An exposed arginine on a helix was the most distinctive feature of this site: a long, positively charged side chain flanked by a proline and a leucine, and open to both salt bridging and packing. It belonged to the target, a Transposase IS200-like domain-containing protein from Coriobacteriia, whose relatives cut and rejoin single-stranded DNA. The binder was a nanobody, a single antibody domain that reaches its target mainly through three loops, CDR1 to CDR3. Structures and binding outcomes alike were computed here, not measured.

Target sequence: MPRKPRSKSPTGYFHVTLRGNGGQLLFDDAEDRIALLQILDAILPKHNIELIAWCLMGNHIHLLIDDPDDRKSDAMHAIAVSYAGRYNARTGHIGHVFQERFWDSPIKSEEYLLEAIRYIHLNPQKAGLAAYHEYPWSSHREYLMSARSRPHVTGSVVDILFPTPRSYLQLMESAPSLPYRPSATAKVREEDLCEFGTAIVQSVAGCAPTELKSISKALRNEAILALRKEGLTIKQVQLLTGLGTWIIKNAA

Starting nanobody sequence: EVQLLESGGGLVQPGGSLRLSCAASGRISSFILMAWFRQAPGKERELVSEITSYGTTAYADSVKGRFTISRDNSKNTLYLQMNSLKPEDTAVYYCNAFRYGGPGYAEYWGQGTLVTVSS

Computed backbone of the complex, before any changes:
Amino acid sequence: MPRKPRSKSPTGYFHVTLRGNGGQLLFDDAEDRIALLQILDAILPKHNIELIAWCLMGNHIHLLIDDPDDRKSDAMHAIAVSYAGRYNARTGHIGHVFQERFWDSPIKSEEYLLEAIRYIHLNPQKAGLAAYHEYPWSSHREYLMSARSRPHVTGSVVDILFPTPRSYLQLMESAPSLPYRPSATAKVREEDLCEFGTAIVQSVAGCAPTELKSISKALRNEAILALRKEGLTIKQVQLLTGLGTWIIKNAA
Amino acid sequence: EVQLLESGGGLVQPGGSLRLSCAASGRISSFILMAWFRQAPGKERELVSEITSYGTTAYADSVKGRFTISRDNSKNTLYLQMNSLKPEDTAVYYCNAFRYGGPGYAEYWGQGTLVTVSS
């Protein structure tokens, strides 16, 4: 019996984000990025964690993991300490490289697992760094390799999700079918607000967000509650829907 | 501009073998996925086999163990070795390729080559 059951994730999968302290850049060059990947390769298996997907942004890292033993806190700490030690020794930097807390989002279902993979691999493109397939510091290319040939991805679920390389490419070229955000505590970014919120309102009420004022009070309020449950602030809901704050606050 | 040209189709008896070729015109150094599809009369086009630029292959269950996909990047040519052919393998076989081309990808199709398996 596991010492610490995984009550927060019915799938055992988590989307984890490690951020630079004060938003600082984590990597000076390719050698720093390679060092981080080598640290992942060494530490994750020691904690019985499988890596499903990854992306190394300039000031943060996305990881999608299978953590059956609830060891991610210990693993992320070990990764952060090991990388910071190497970075600081090389550069003379003093202090923390990463924020003390990492962010995690439990994956609710296999459908949300697919959306997390898309999100992670598209992240450099959404940030304006490169087309997702041109960015060298993500697991995108590993999804076109056999499991044996993957340098960092170890999660066997990848082959279950994508029995053919074409099935993976079809995911990457398709529109999201579900709203996805990596953490309930992270603010929805302004550039994502319309798409994310529209998907929620369409799913719940079958209409555009600006049409909520014209439908039944019960269905309008259900959509507002869904938006709030997914982490939109009252101001974000107001911006998206045009509804008054009184209506939004009193939807319950 | 890329054109895909299949060859090697023809009439063969059950149990026989054929090798299909798909030659690409122009520069194709970056095809990330190439495939063979087939379409029998009155049926929908179906995937037969595919191969990534990393050499990873996949096969339809109906052809596993009988068909082998391969690519020769130096010749810009995709192959399908078809052994132990059955009448059910009778179809027009199409070459398919994906290449990244700007913000997304570009998909290319050949015109097809007919394979008939009949005594």

Residues were numbered sequentially along each chain, not by an antibody scheme. The arginine was R166. In the starting model, binder E50 formed a salt bridge with it, N96 hydrogen-bonded to it, and L33, F37 and F98 packed against it. Around this center, target L169 and E173 continued along the helix, L144, M145 and S146 lay under CDR2, and H133 and H140 faced binder Y100. Each design below was compared with the running best, which at first was the starting nanobody.

The first design carried T52N/Y105R. T52, in CDR2, packed on target L144 and P165 and its side chain hydrogen-bonded to the backbone of L144; Y105, in CDR3, packed on E173. For the T52N/Y105R variant, the interface was predicted to bind the target far worse, and the running best was kept. Neither new side chain could be placed reliably. Asparagine is polar and lacks threonine's methyl group, which may have suited the greasy L144 and P165 poorly, but the two substitutions were not separated.

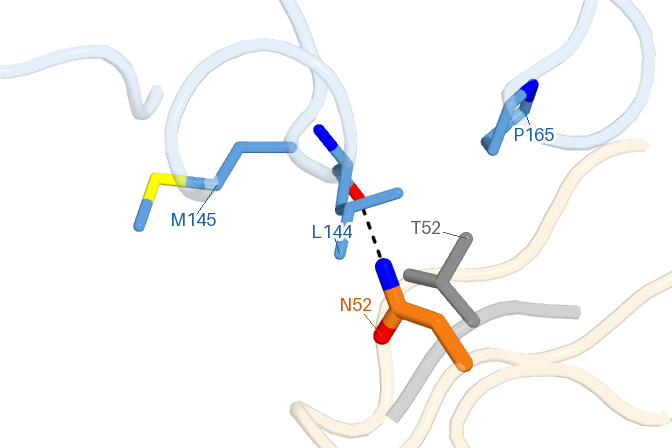
T52N in close-up, with the old side chain in gray, the new one in orange and target residues L144, M145 and P165 in blue. These views use one predicted model apiece and draw its polar contacts as dashes; the text counts only contacts that most of the models share.

Next came Y54D. Y54, in CDR2, lay across target R141, L144 and M145. It was Y54D that was being evaluated, and the resulting nanobody was predicted to be a looser binder of the target than the running best, which stayed unchanged. The model gave no dependable position for D54. Aspartate is small and charged, so the likely loss was the broad aromatic surface that had covered L144 and M145.

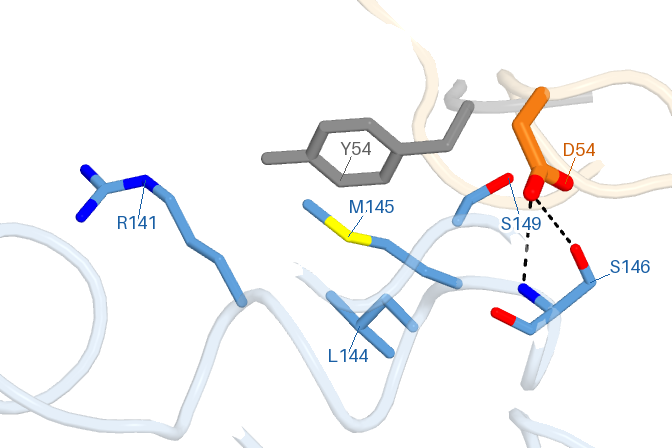
Y54D beside target residues R141, L144, M145, S146 and S149.

A58L/Y105V followed. A58, at the edge of CDR2, packed on target T164, and Y105 packed on E173. With A58L/Y105V, the complex was predicted to stay about as strong as before, and the substitutions were not carried forward. L58 still packed on T164. V105 kept its packing on E173 and added a hydrogen bond from its own backbone, while the backbone of G102 gained one to H133. Against that, T52 lost its packing on L144, and T56 its hydrogen bond to that residue's backbone. These gains and losses may have offset one another.

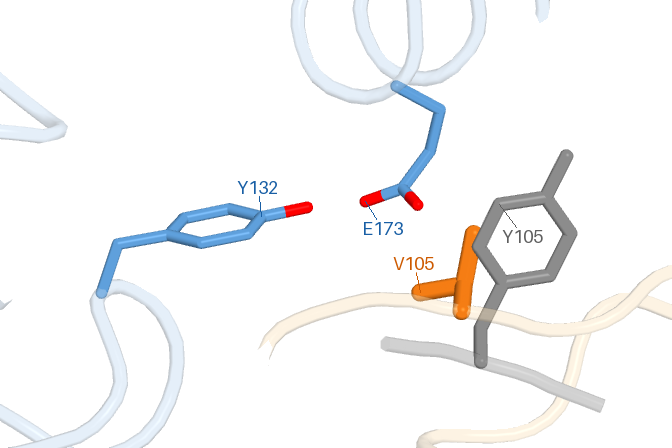
Y105V beside target residues Y132 and E173.

E50D/F98N changed two residues at R166. E50 made the salt bridge, packed on P165 and R166, and hydrogen-bonded through its side chain to the R166 backbone; F98, in CDR3, packed on the same arginine. The E50D/F98N pair was predicted to compromise affinity for the target, and the running best stood. Neither replacement settled into a trustworthy pose. Aspartate keeps the negative charge but is shorter, so it may not have reached as well; how much F98N contributed could not be told.

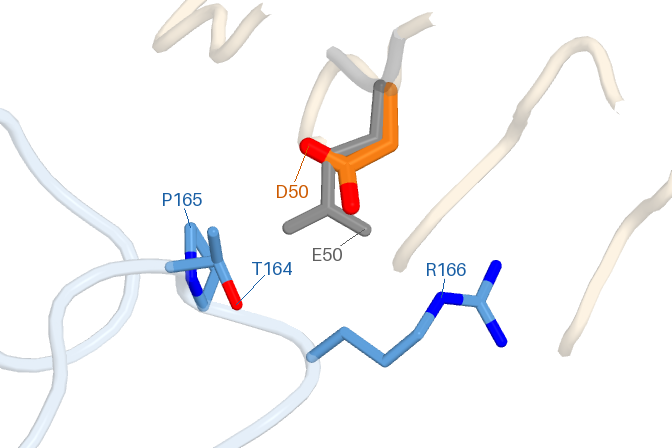
E50D beside target residues T164, P165 and R166.

L33T was a single substitution in CDR1, where L33 packed on target R166 and L169. Applied to this nanobody, L33T was predicted to be strongly detrimental to binding the target, and it was set aside. No firm placement emerged for T33. Threonine is smaller and more polar than leucine, so it probably filled the space beside L169 and the arginine's carbon chain less well.

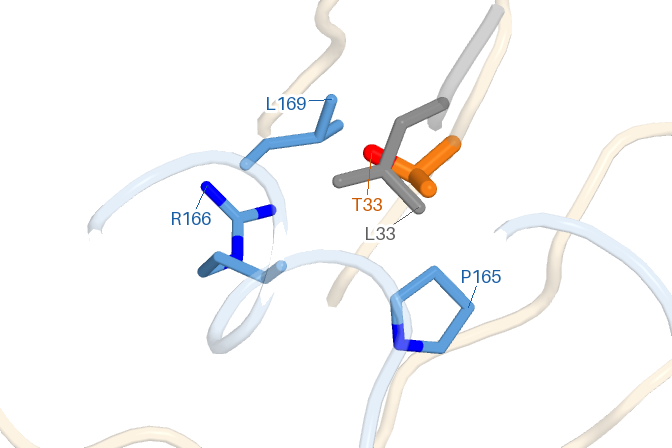
L33T beside target residues P165, R166 and L169.

I32L tested the neighboring CDR1 position, where I32 packed on target L169. Against the running best, the I32L variant lost on predicted affinity, and I32 was retained. The position of L32 was uncertain. Leucine and isoleucine are equally greasy and equal in size, so the contacts did not explain the loss; the different branching of the side chain is one possible cause.

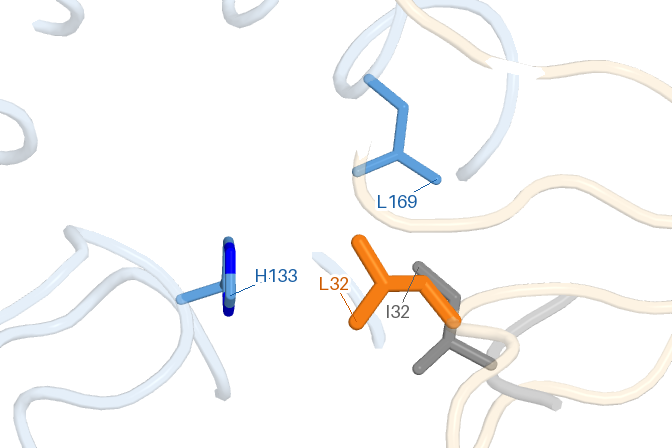
I32L beside target residues H133 and L169.

Y105I returned to the CDR3 position that packed on target E173, this time alone. For the Y105I variant, the interface was predicted to bind the target better, and the substitution was carried forward. I105 packed on both L169 and E173, and its backbone hydrogen-bonded to E173; the backbone of G102 also gained a hydrogen bond to H133. V105 had shown the same two backbone bonds without a predicted gain, so the added greasy contact with L169 may have mattered, though A58L had accompanied that valine.

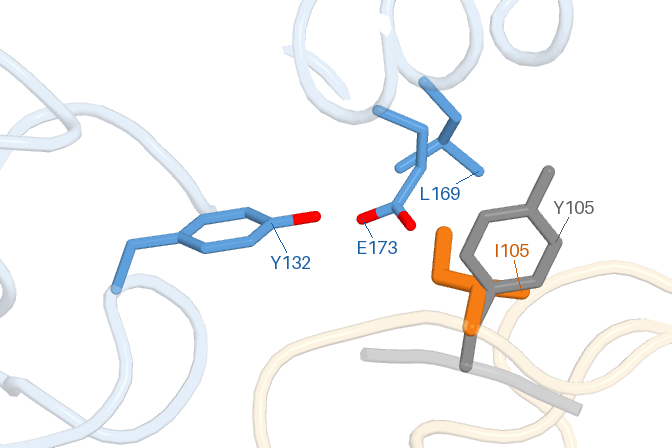
Y105I beside target residues Y132, L169 and E173.

L33Y/Y100I was built on the nanobody with I105. L33 still packed on target R166 and L169, while Y100, in CDR3, packed on H133 and hydrogen-bonded to H140. It was L33Y/Y100I that was being evaluated, and the resulting nanobody was predicted to be a far looser binder of the target than the running best, which was kept. Both new side chains lacked a reliable pose. Isoleucine cannot replace the tyrosine's hydrogen bond to H140, which may account for part of the loss, but L33Y was not tested separately.

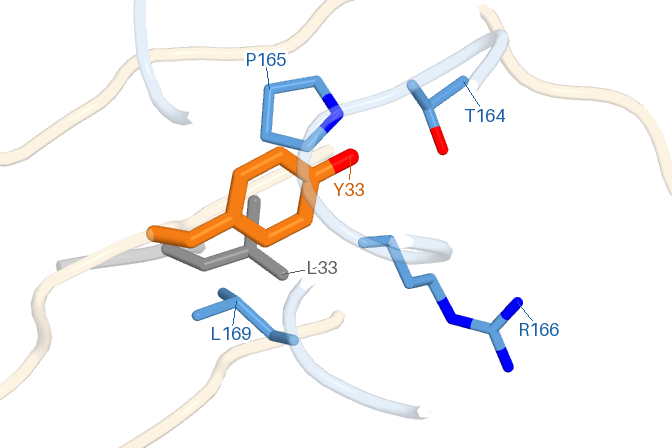
L33Y beside target residues T164, P165, R166 and L169.

E50Y/T56N altered two CDR2 residues. E50 held R166 by a salt bridge and by a side-chain hydrogen bond to its backbone; T56 packed on M145 and S146 and hydrogen-bonded through its side chain to the backbones of L144 and S146. With E50Y/T56N, the complex was predicted to weaken greatly, and neither substitution was kept. Neither residue had a well-defined modelled position. Tyrosine carries no negative charge to pair with R166, a plausible cause, though T56N may have contributed.

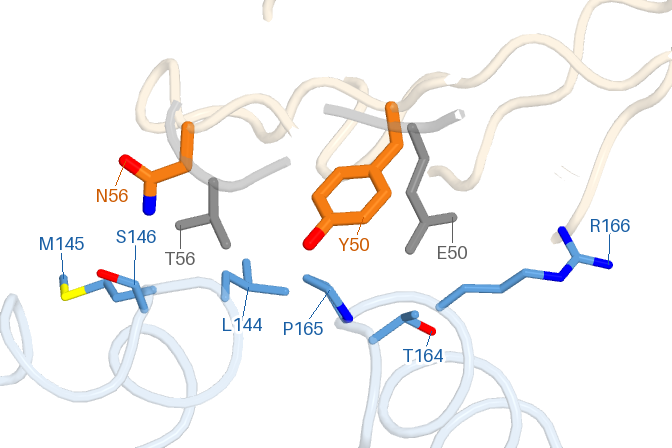
T56N and E50Y beside target residues L144, M145, S146, T164, P165 and R166.

Y54R revisited the tyrosine that packed on target R141, L144 and M145. The Y54R substitution was predicted to compromise affinity for the target severely, and Y54 remained. The pose of R54 was not dependable. Arginine, like the aspartate tried earlier, lacks an aromatic ring, and its positive charge would also have sat near that of R141.

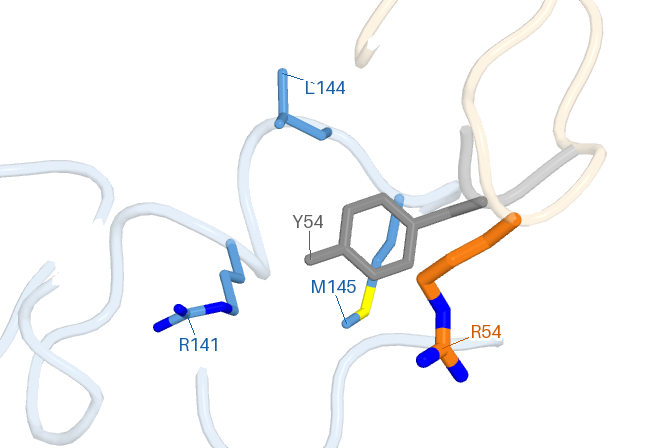
Y54R beside target residues R141, L144 and M145.

F98L/P103Y changed two CDR3 residues. F98 packed on target R166, while P103 made only marginal contact with Q125, Y132, H133 and E173. Applied to this nanobody, F98L/P103Y was predicted to be beneficial for binding the target, and both substitutions were carried forward. L98 met R166 and L169 only lightly, but Y103 packed on Q125 and A131, and the binder's E107 gained a salt bridge with R166. The larger aromatic side chain at 103 probably covered more of the target, although the pair was not separated.

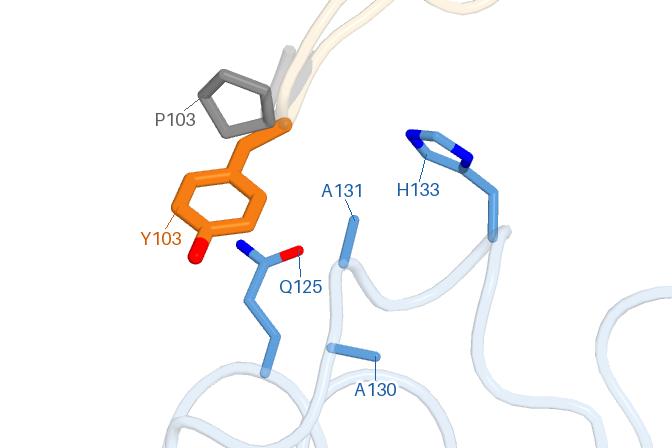
P103Y beside target residues Q125, A130, A131 and H133.

Y103S/I105Y then altered two recently introduced residues. Y103 packed on target Q125 and A131; I105 packed on L169 and E173 and formed its backbone hydrogen bond to E173. Against the running best, the Y103S/I105Y variant lost on predicted affinity, and Y103 and I105 stayed. S103 only grazed E173. Y105 packed on L169 and E173 and hydrogen-bonded to Y132, but G102 lost its backbone bond to H133. Serine was probably too small to keep the Q125 and A131 contacts, though the loss could not be assigned to it alone.

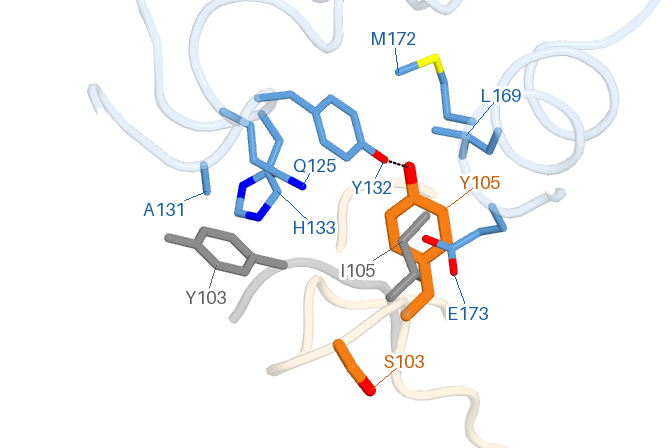
I105Y and Y103S beside target residues Q125, A131, Y132, H133, L169, M172 and E173.

T56I/I105V paired a CDR2 substitution with one in CDR3. T56 packed on target M145 and S146 and hydrogen-bonded to the backbones of L144 and S146; I105 packed on L169 and E173. For the T56I/I105V variant, the interface was predicted to bind the target far worse, and the running best was unchanged. I56 made only slight contact with L144 and S146, and V105 kept E173 but not L169. Nearby, T52 lost its hydrogen bond to L144 and Y54 its packing on M145. Isoleucine's side chain cannot hydrogen-bond, which may explain part of the loss.

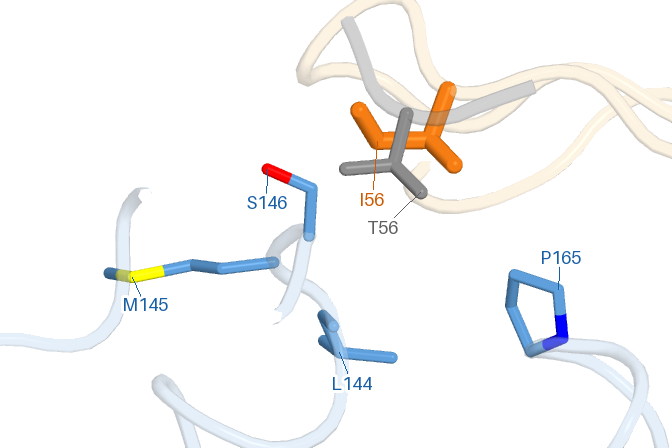
T56I beside target residues L144, M145, S146 and P165.

F31I/I32V changed adjacent CDR1 residues. F31 had no steady contact with the target, and I32 packed on L169. It was F31I/I32V that was being evaluated, and the resulting nanobody was predicted to be a tighter binder of the target than the running best; both substitutions were carried forward. I31 still had no steady contact, and V32 touched L144 and L169 only lightly. Elsewhere, L33 gained packing on P165, T52 on L144 and L98 on R166. The smaller valine may have let these neighbors settle closer, but F31I could have contributed.

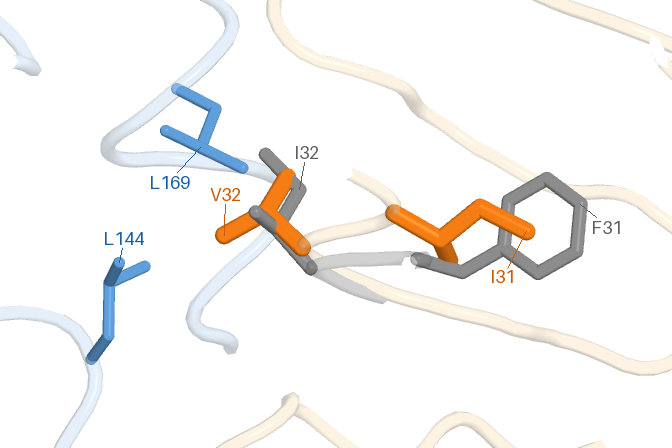
I32V and F31I beside target residues L144 and L169.

T52L/G104N changed one residue in CDR2 and one in CDR3. T52 packed on target L144 and P165 and hydrogen-bonded to the L144 backbone, while G104 lightly touched H133 and E173. With T52L/G104N, the complex was predicted to weaken greatly, and neither substitution was adopted. Both new residues were left without a reliable pose. Leucine is greasy but cannot make threonine's hydrogen bond, a likely contributor, with the share due to G104N unknown.

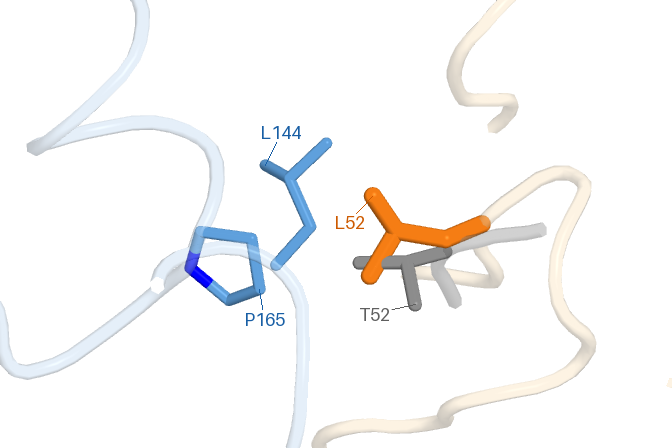
T52L beside target residues L144 and P165.

The overall best was therefore the nanobody carrying F31I/I32V/F98L/P103Y/Y105I, predicted to bind far better than the starting one.

Final nanobody sequence: EVQLLESGGGLVQPGGSLRLSCAASGRISSIVLMAWFRQAPGKERELVSEITSYGTTAYADSVKGRFTISRDNSKNTLYLQMNSLKPEDTAVYYCNALRYGGYGIAEYWGQGTLVTVSS

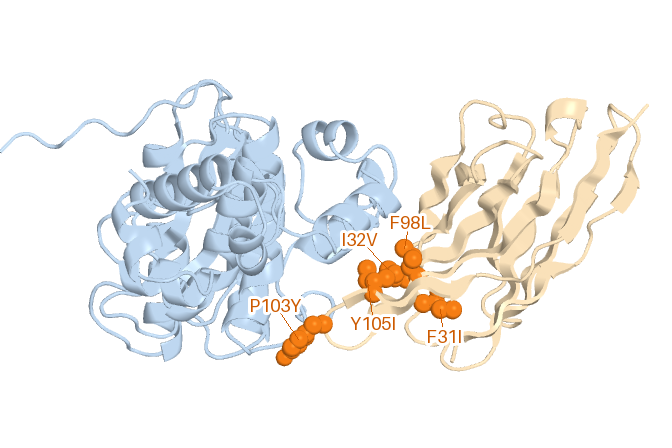
The whole final complex, with the target in pale blue, the nanobody in pale orange and the side chains that differ from the start as orange spheres.

Taken together, the predictions favored a binder that held R166 by charge and surrounded it with greasy side chains. At position 50 they favored glutamate: a shorter acid and an uncharged tyrosine both lost, each alongside another substitution. At 33 they favored leucine, since threonine alone lost heavily and tyrosine lost in a pair. Position 98 accepted leucine within an improved pair, whereas asparagine appeared in a losing one.

Over L144, M145 and S146, the predictions favored tyrosine at 54, where either charge was harmful, and threonine at 52 and 56, where one small side chain could both pack and hydrogen-bond. Polar and greasy replacements at 52 and 56 all lost, but always in combination. Tyrosine at 100 was best kept for H133 and H140, with the same reservation.

Along L169 and E173, isoleucine at 105 had the clearest support, having improved the prediction alone. Tyrosine at 103 was favored for reaching Q125 and A131, and valine at 32 over isoleucine, though both arrived in pairs; leucine at 32 was best avoided. In short, the predictions advised against charge at 54, lost charge or reach at 50, and small polar residues in the greasy contacts around R166.